Researcher: The target is an aldehyde dehydrogenase family protein from Microvirga, possibly a single domain of it.

Target sequence: MDGKISEHTVELVAQAIHEAEHQVCSWETEPSIRREHFRQCARNAITLLDEDIGVLLVALKEAIAERRVGTTGALV

Starting minibinder sequence: SLRNRENLDSLKRLLRVFQKLLAELQEKLAASTSKKTRARLKSMIKTYKDTIKKIRKKIAEVERKIAAEIANGGEEDNQ

Computed backbone of the complex, before any changes:
């Protein structure tokens, strides 16, 4: 509500980075310390692209929706 | 500085995310025969290319800061 960077946005970007780097385990099995490292990387990148973040988020959400064609889960 | 190198790392990792997604979209476009699907994919590809350009612009900015730091403080003398 008052934060410019929502937890949802950070999680989205962190998972995208994790997946792009072909990690050995899935996001769900990644140790929490390592998940937090990905989240910190995501926060850093989002902050640096502050004024451009809206376009970036639209692009990322479109890719996730395209990947989830036919999925039963819409996470909130 | 350490901060600038961390910033560069974060930006390059994000760049790789969009480069991989763009490549996937281009593969899907190459395999697609539906006119509606092709139009949607082309629009997404344009958006991804624009996003990549913005990330690269920020990377270049940070790289210039690092180069300036090296020139001022870290010199390689003639090696």
């Amino acid at each position: 509500m008052d934060g410019k960077i929502s937890e949802h946005t950070v999680e989205l970007v962190a998972q995208a980075i994790h997946e792009a780097e072909h990690q050995v385990c899935s996001w769900e099995t990644e140790p929490s310390i390592r998940r937090e490292h990905f989240r910190q990387c995501a926060r850093n990148a989002i902050t640096l692209l502050d004024e451009d973040i809206g376009v970036l988020l639209v692009a990322l959400k479109e890719a996730i929706a395209e990947r989830r064609v036919g999925t039963t889960g819409a996470l909130v | 500085s350490l901060r600038n190198r961390e910033n560069l790392d974060s930006l390059k990792r994000l760049l790789r995310v969009f480069q991989k997604l763009l490549a996937e979209l281009q593969e899907k476009l190459a395999a697609s025969t539906s006119k509606k699907t092709r139009a949607r994919l082309k629009s997404m590809i344009k958006t991804y290319k624009d996003t990549i350009k913005k990330i690269r612009k920020k990377i270049a900015e940070v790289e210039r800061k690092i180069a300036a730091e090296i020139a001022n403080g870290g010199e390689e003398d003639n090696q």

Modeller: Every structure and every effect on binding here is a computational prediction, not a measurement.

Researcher: The first variant changes the binder's Arg13 to Glu and Lys54 to Leu. Arg13 lies against target Ile17 and Cys41 and forms a salt bridge with Glu21, while Lys54 pairs with target Asp52. What happens to binding?

Modeller: It is predicted to become much weaker, with no reliable bound arrangement. Both mutations remove a positive charge facing an acidic residue, and Glu13 probably adds repulsion.

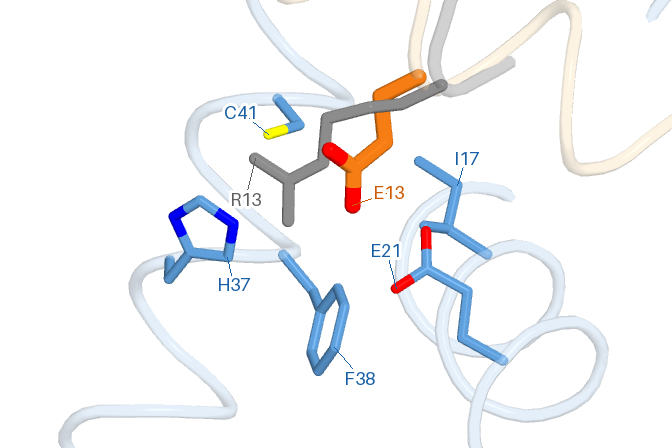
Arg13 to Glu near target Ile17, Glu21 and Cys41, with the old side chain gray, the new one orange and target residues blue. Throughout, dashed lines are the polar contacts of just the one model drawn; the text goes by what most predictions agree on, which may be fewer bonds.

Researcher: What is the expected effect of Lys54 to Asn with Lys58 to Leu? On the binder's second helix, these lysines meet target Asp52 and Leu49, respectively.

Modeller: They are expected to diminish binding. Leu58 still touches Leu49, but Asn54 offers Asp52 only a hydrogen bond, likely a poor substitute for the charge pair. The starting design remains the reference.

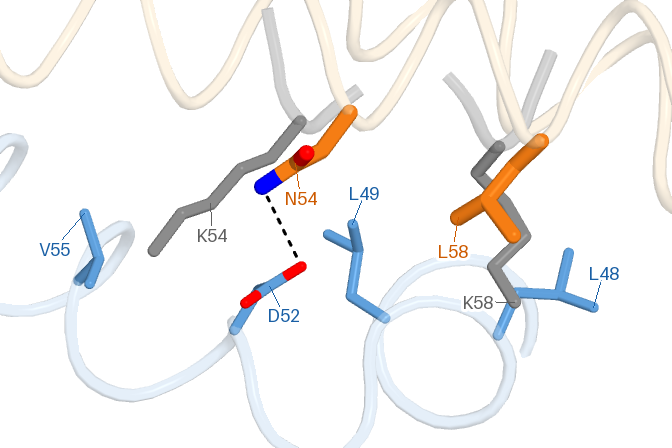
Lys54 to Asn and Lys58 to Leu, with target Leu48, Leu49, Asp52 and Val55.

Researcher: Does Arg13 to Ile with Lys20 to Arg favour binding? Arg13 pairs with target Glu21, and Lys20 hydrogen-bonds to target His22 and the Ala20 backbone.

Modeller: The prediction strongly disfavours it, and the binder finds no convincing placement. Isoleucine cannot form a salt bridge, though Arg20 may share the blame.

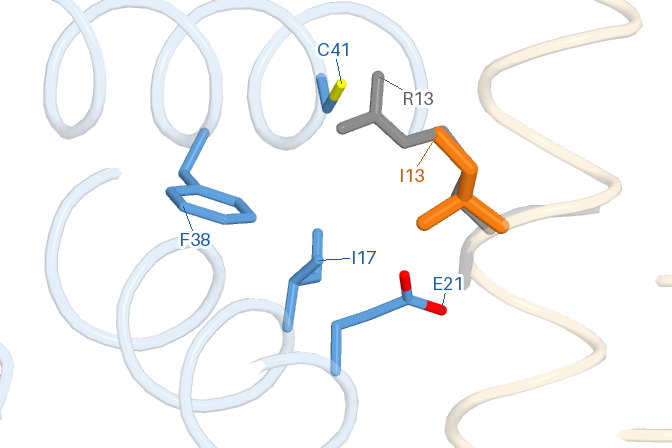
Arg13 to Ile, with target Ile17, Glu21, Phe38 and Cys41.

Researcher: What follows from Phe18 to Lys with Lys58 to Tyr? Phe18 rests on target Leu56 and Ala59, and Lys58 on Leu49.

Modeller: Predicted binding becomes far weaker, leaving no trustworthy complex. Pushing a charge into Phe18's nonpolar surroundings is a plausible cause, but it isn't separated from Tyr58.

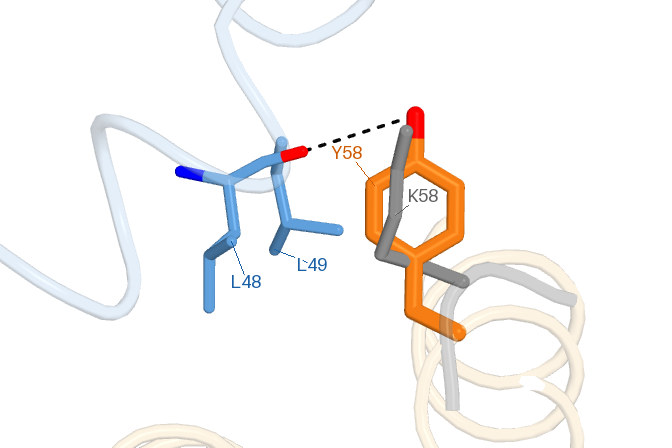
Lys58 to Tyr beside target Leu48 and Leu49.

Researcher: What should I expect from Leu21 to Phe with Ile55 to Val? They touch target Ala63 and Leu49, respectively.

Modeller: Essentially no effect on modelled binding, so the reference stays. Phe21 additionally reaches target Ala16, Leu60 and Arg67, and Val55 keeps Leu49, while binder Arg13 loses Ile17. Wider contact brings no evident gain.

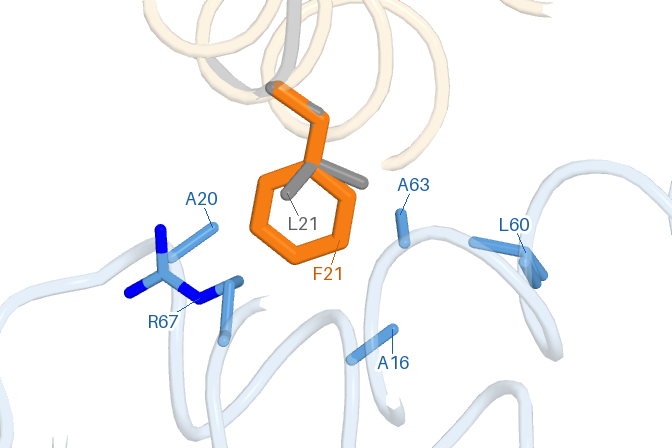
Leu21 to Phe among target Ala16, Leu60, Ala63 and Arg67.

Researcher: Is Arg40 to His favourable? That arginine only grazes target Glu66.

Modeller: It is predicted to neither help nor hurt appreciably. Histidine's contact is just as marginal, so there was probably little to lose in this arrangement.

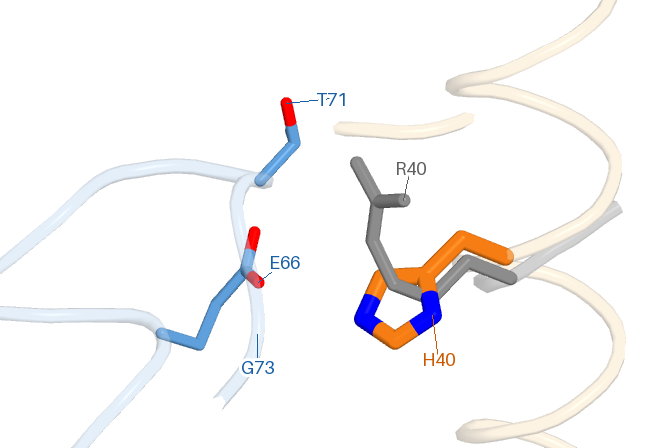
Arg40 to His near target Glu66, Thr71 and Gly73.

Researcher: What is the consequence of Val17 to Ile with Lys28 to Tyr? Val17 nestles against target Ala16, Ile17 and Ala20, while Lys28 hardly reaches Glu66.

Modeller: Computed binding becomes much weaker, with no dependable docking. Val17's site may have no room for an extra carbon, although Tyr28 could also be responsible.

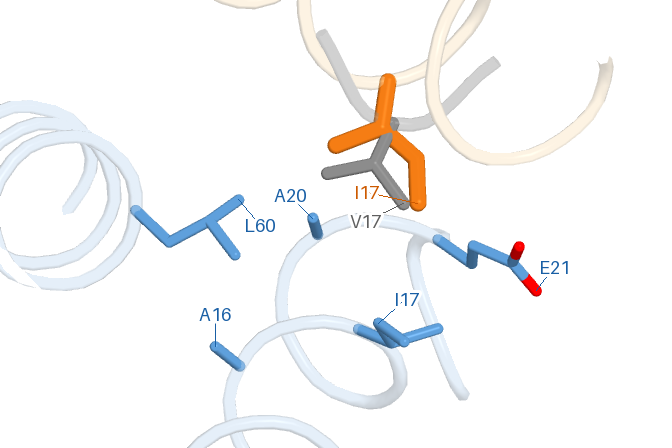
Val17 to Ile, with target Ala16, Ile17, Ala20 and Leu60.

Researcher: Take Leu11 to Ala, Arg13 to His and Glu24 to Met. Leu11 covers target Leu48 and Leu49, and the other two pair with target Glu21 and Arg67. What effect is expected?

Modeller: They are expected to diminish binding greatly. Ala11 only brushes Leu48, His13 hydrogen-bonds to Glu21 without a salt bridge, and Met24 has no stable partner. The hydrophobic and electrostatic losses probably add up.

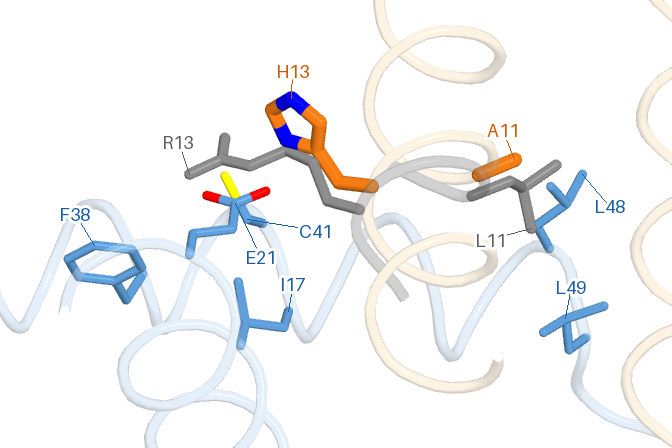
Leu11 to Ala and Arg13 to His, with target Ile17, Glu21, Leu48 and Leu49.

Researcher: Do Arg3 to Pro, Leu11 to Val and Arg13 to Lys favour binding? Arg3 skims target Asn44, Leu11 sits on Leu48 and Leu49, and Arg13 touches Ile17, Cys41 and Glu21.

Modeller: The prediction disfavours them. Pro3 makes no lasting contact, while Val11 keeps both leucines and adds target Ala45. Lys13 preserves the Glu21 salt bridge but loses the neighbouring packing, suggesting that charge is only part of arginine's contribution.

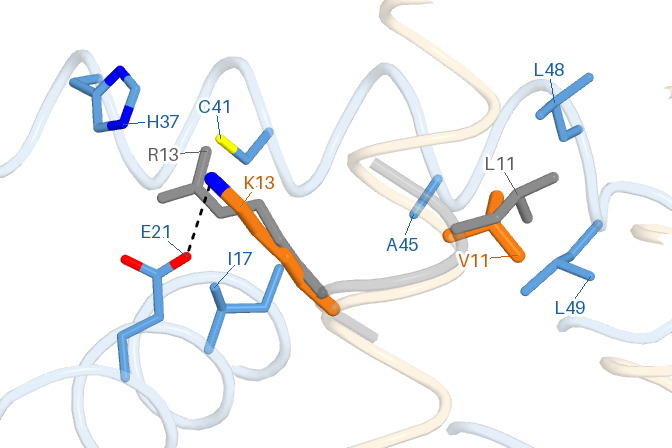
Leu11 to Val and Arg13 to Lys, with target Glu21, Ala45, Leu48 and Leu49.

Researcher: What happens with Leu11 to Ile, Arg13 to Lys and Met44 to Val? The first two have those same partners, and Met44 lies along target Glu62 and Glu66.

Modeller: Predicted binding becomes weaker. Ile11 holds both leucines, and Lys13 keeps Ile17 and Glu21 but not Cys41. Val44 scarcely reaches Glu62, so its shorter side chain may contribute.

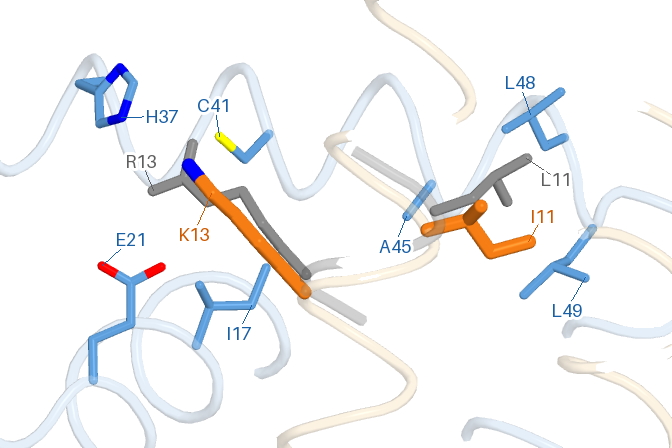
Leu11 to Ile and Arg13 to Lys, with target Ile17, Glu21, Leu48 and Leu49.

Researcher: What is expected of Ser10 to Tyr alone? The serine hydrogen-bonds to target Asn44 and touches Ala45.

Modeller: It is expected to diminish binding. Tyrosine retains those interactions and adds target Cys41, but binder Arg13 loses Ile17. The ring may crowd a site better suited to a small residue.

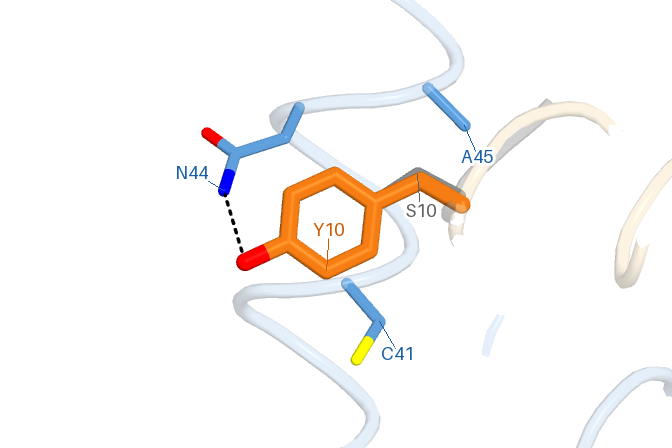
Ser10 to Tyr beside target Cys41, Asn44 and Ala45.

Researcher: Does Leu21 to Ala favour binding? The leucine contacts target Ala63.

Modeller: It favours predicted binding, and this variant becomes the reference. The binder shifts: Ala21 and Leu25 meet target Leu60, and Leu14 and Phe18 reach target Ile53, while Glu24 loses its salt bridge to Arg67. The smaller side chain seems to permit a different hydrophobic fit.

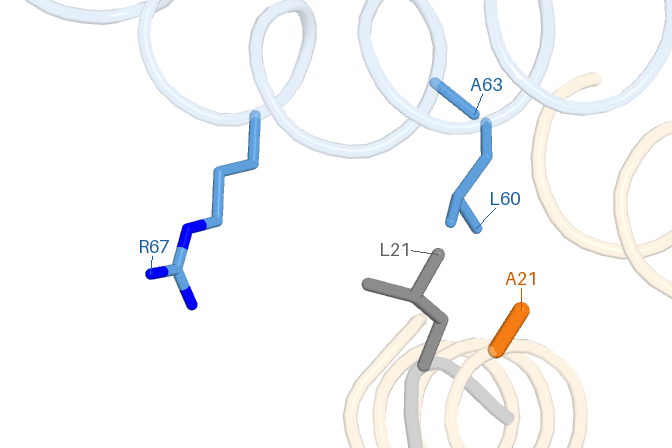
Leu21 to Ala, with target Leu60, Ala63 and Arg67.

Researcher: On that reference, what do Arg13 to Asp and Arg40 to Ala do? Arg13 now engages target Glu21, His37 and Cys41, and Arg40 touches Ala63.

Modeller: Modelled binding becomes far weaker. Ala40 loses contact, and Asp13 touches target Ile17 but puts a negative charge beside Glu21, probably turning attraction into repulsion.

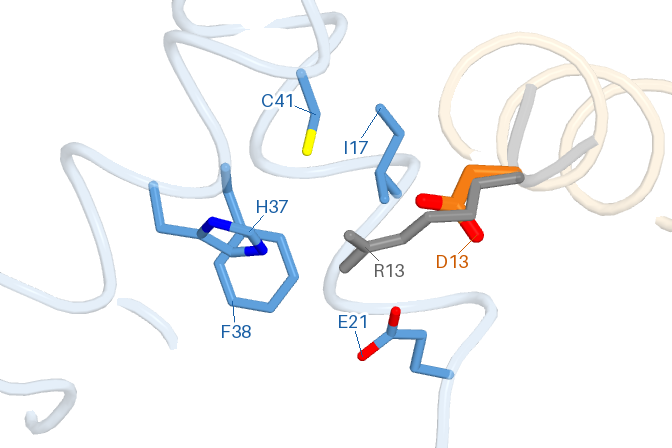
Arg13 to Asp, with target Ile17, Glu21, His37 and Cys41.

Researcher: What is the expected effect of Glu6 to Lys, Leu11 to Lys and Lys20 to Leu? Glu6 is at the fringe of target Asn44, Leu11 lies on Leu48 and Leu49, and Lys20 on Ala20.

Modeller: They are expected to diminish binding sharply, and no credible bound position emerges. A charge against the target's leucine pair is a likely culprit, though not an isolated one.

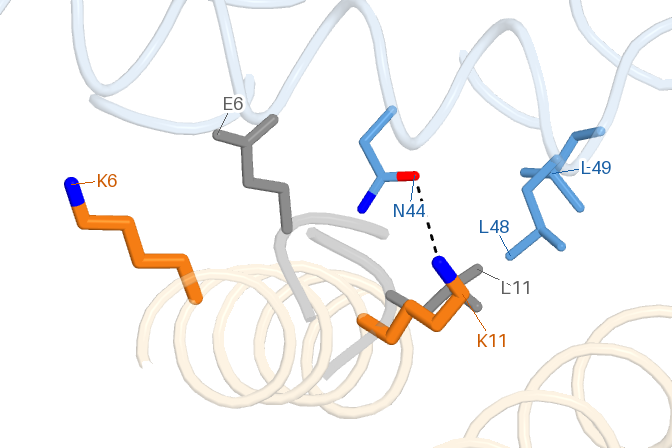
Glu6 to Lys and Leu11 to Lys, with target Asn44, Leu48 and Leu49.

Researcher: Is Ser10 to Val with Ala21 to Met favourable? Ser10 touches target Cys41 and hydrogen-bonds to Asn44, and Ala21 meets Leu60.

Modeller: The prediction strongly disfavours it. Val10 touches more of the target but cannot make the serine's hydrogen bond. Met21 stays on Leu60, yet the binder moves and its Leu14 and Phe18 leave target Ile53. Either mutation could be upsetting the fit.

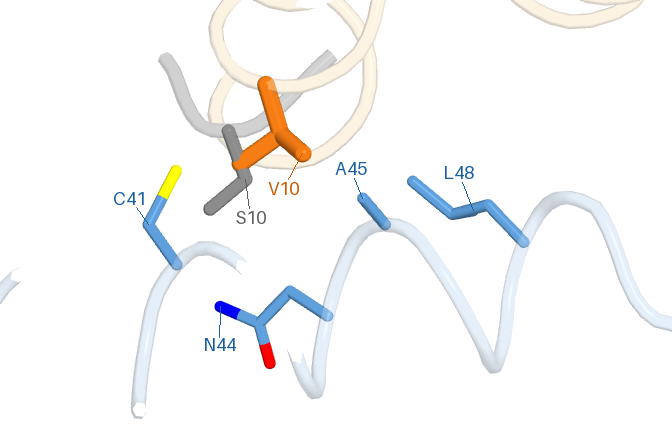
Ser10 to Val among target Cys41, Asn44, Ala45 and Leu48.

Researcher: What comes of Ala21 to Val, Leu25 to Val and Tyr48 to Ile? All touch target Leu60, and Tyr48 also rests on Leu56 and hydrogen-bonds to its backbone.

Modeller: Predicted binding is about unchanged, so the reference stands. Val21 and Ile48 keep Leu60, and Val25 moves to target Ile64. New packing, such as binder Thr51 on target Ile53, may offset the lost hydrogen bond.

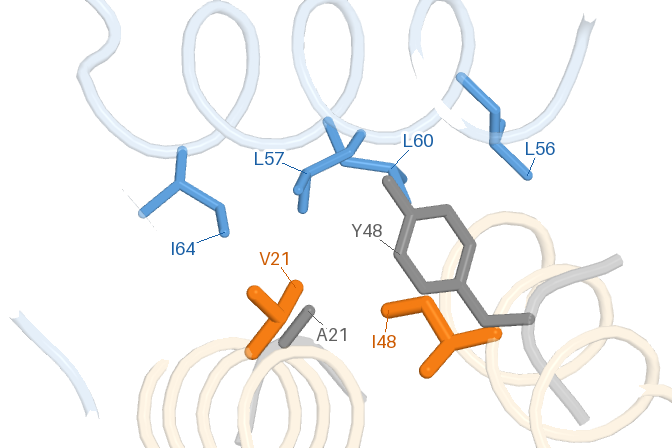
Ala21 to Val and Tyr48 to Ile, with target Leu56, Leu57, Leu60 and Ile64.

Researcher: What should Phe18 to His do by itself? The ring sits against target Ile53, Leu56 and Leu57.

Modeller: It is expected to diminish binding greatly. Histidine makes no persistent contact. As with the earlier lysine, a polar group appears ill suited to this hydrophobic patch.

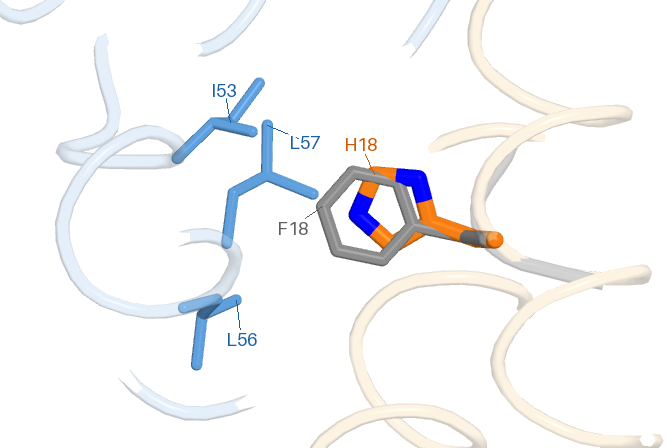
Phe18 to His near target Ile53, Leu56 and Leu57.

Researcher: Does Thr33 to Ser with Tyr48 to Gln favour binding? Thr33 is in a loop with no steady target contact, while Tyr48 lies on target Leu56 and Leu60 and hydrogen-bonds to the Leu56 backbone.

Modeller: It favours predicted binding, and both mutations enter the reference. Ser33 stays clear of the target, while Gln48 hydrogen-bonds to the target's Ala59 backbone. The binder shifts, moving Phe18 from target Ile53 to Ala59 and Leu60 and restoring Glu24's salt bridge to Arg67. Gln48 is the likelier driver, though it never appears alone.

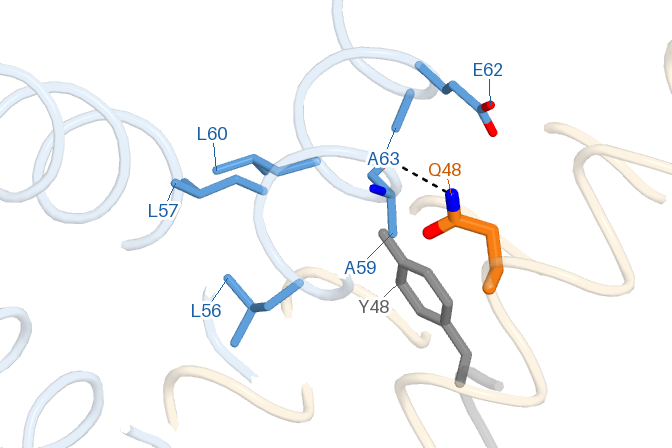
Tyr48 to Gln, with target Leu56, Ala59, Leu60 and Glu62.

Researcher: What is the consequence of Ala21 to Leu, Thr47 to Arg and Thr51 to Ala? Ala21 now only skirts target Ala63 and Arg67, both threonines touch Ala59, and Thr51 also touches Leu56.

Modeller: Predicted binding becomes stronger, and all three are kept. Leu21 reaches target Ala63 and Ile64, and Arg47 forms a salt bridge with Glu62. Ala51 stays on target Leu56, joined by binder Lys54 and Ile55. The credit can't be divided, but leucine's return suggests that the best size at position 21 depends on how the binder sits.

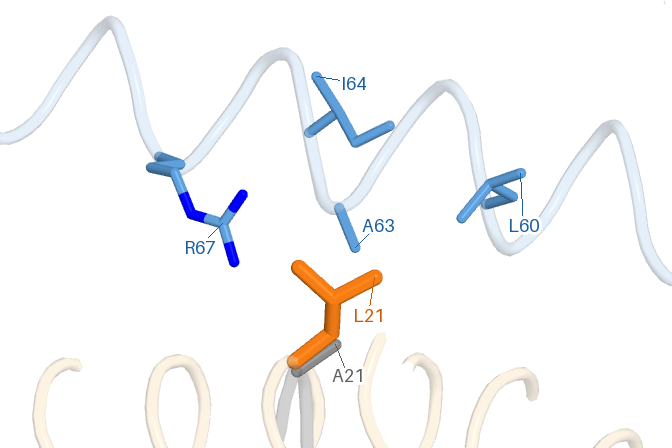
Ala21 to Leu, with target Leu60, Ala63, Ile64 and Arg67.

Researcher: Which design is best overall?

Modeller: That last variant, which has a confidently modelled interface and is predicted to bind far better than the start. Its net mutations are Thr33 to Ser, Thr47 to Arg, Tyr48 to Gln and Thr51 to Ala.

Final sequence: SLRNRENLDSLKRLLRVFQKLLAELQEKLAASSSKKTRARLKSMIKRQKDAIKKIRKKIAEVERKIAAEIANGGEEDNQ

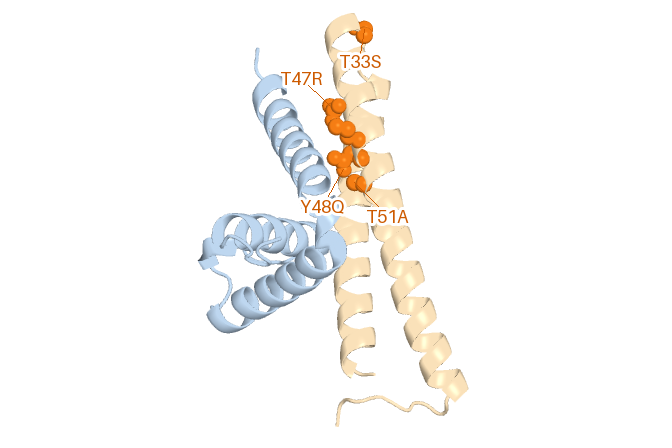
The final complex, with the target pale blue, the binder pale orange and side chains that differ from the start as orange spheres.

Researcher: What does this target want from a binder?

Modeller: The predictions favour a hydrophobic strip on the binder's first helix: Leu11 on target Leu48 and Leu49, Leu14 on Ala45, Val17 on Ala16, Ile17 and Ala20, and Phe18 on Leu56 and Leu60. Small, polar Ser10 suits target Asn44, while position 21 accepts several nonpolar sizes, depending on its neighbours.

Around that strip they favour complementary charges, with binder Arg13, Glu24, Arg47 and Lys54 facing target Glu21, Arg67, Glu62 and Asp52, respectively. The best design also has Gln48 reaching the target's backbone and a small Ala51 against Leu56.

They argue against polar residues at binder position 18 and a larger side chain at 10. Less certainly, since these mutations came with others, they argue against replacing Arg13 or Lys54, shrinking or charging Leu11, and enlarging Val17.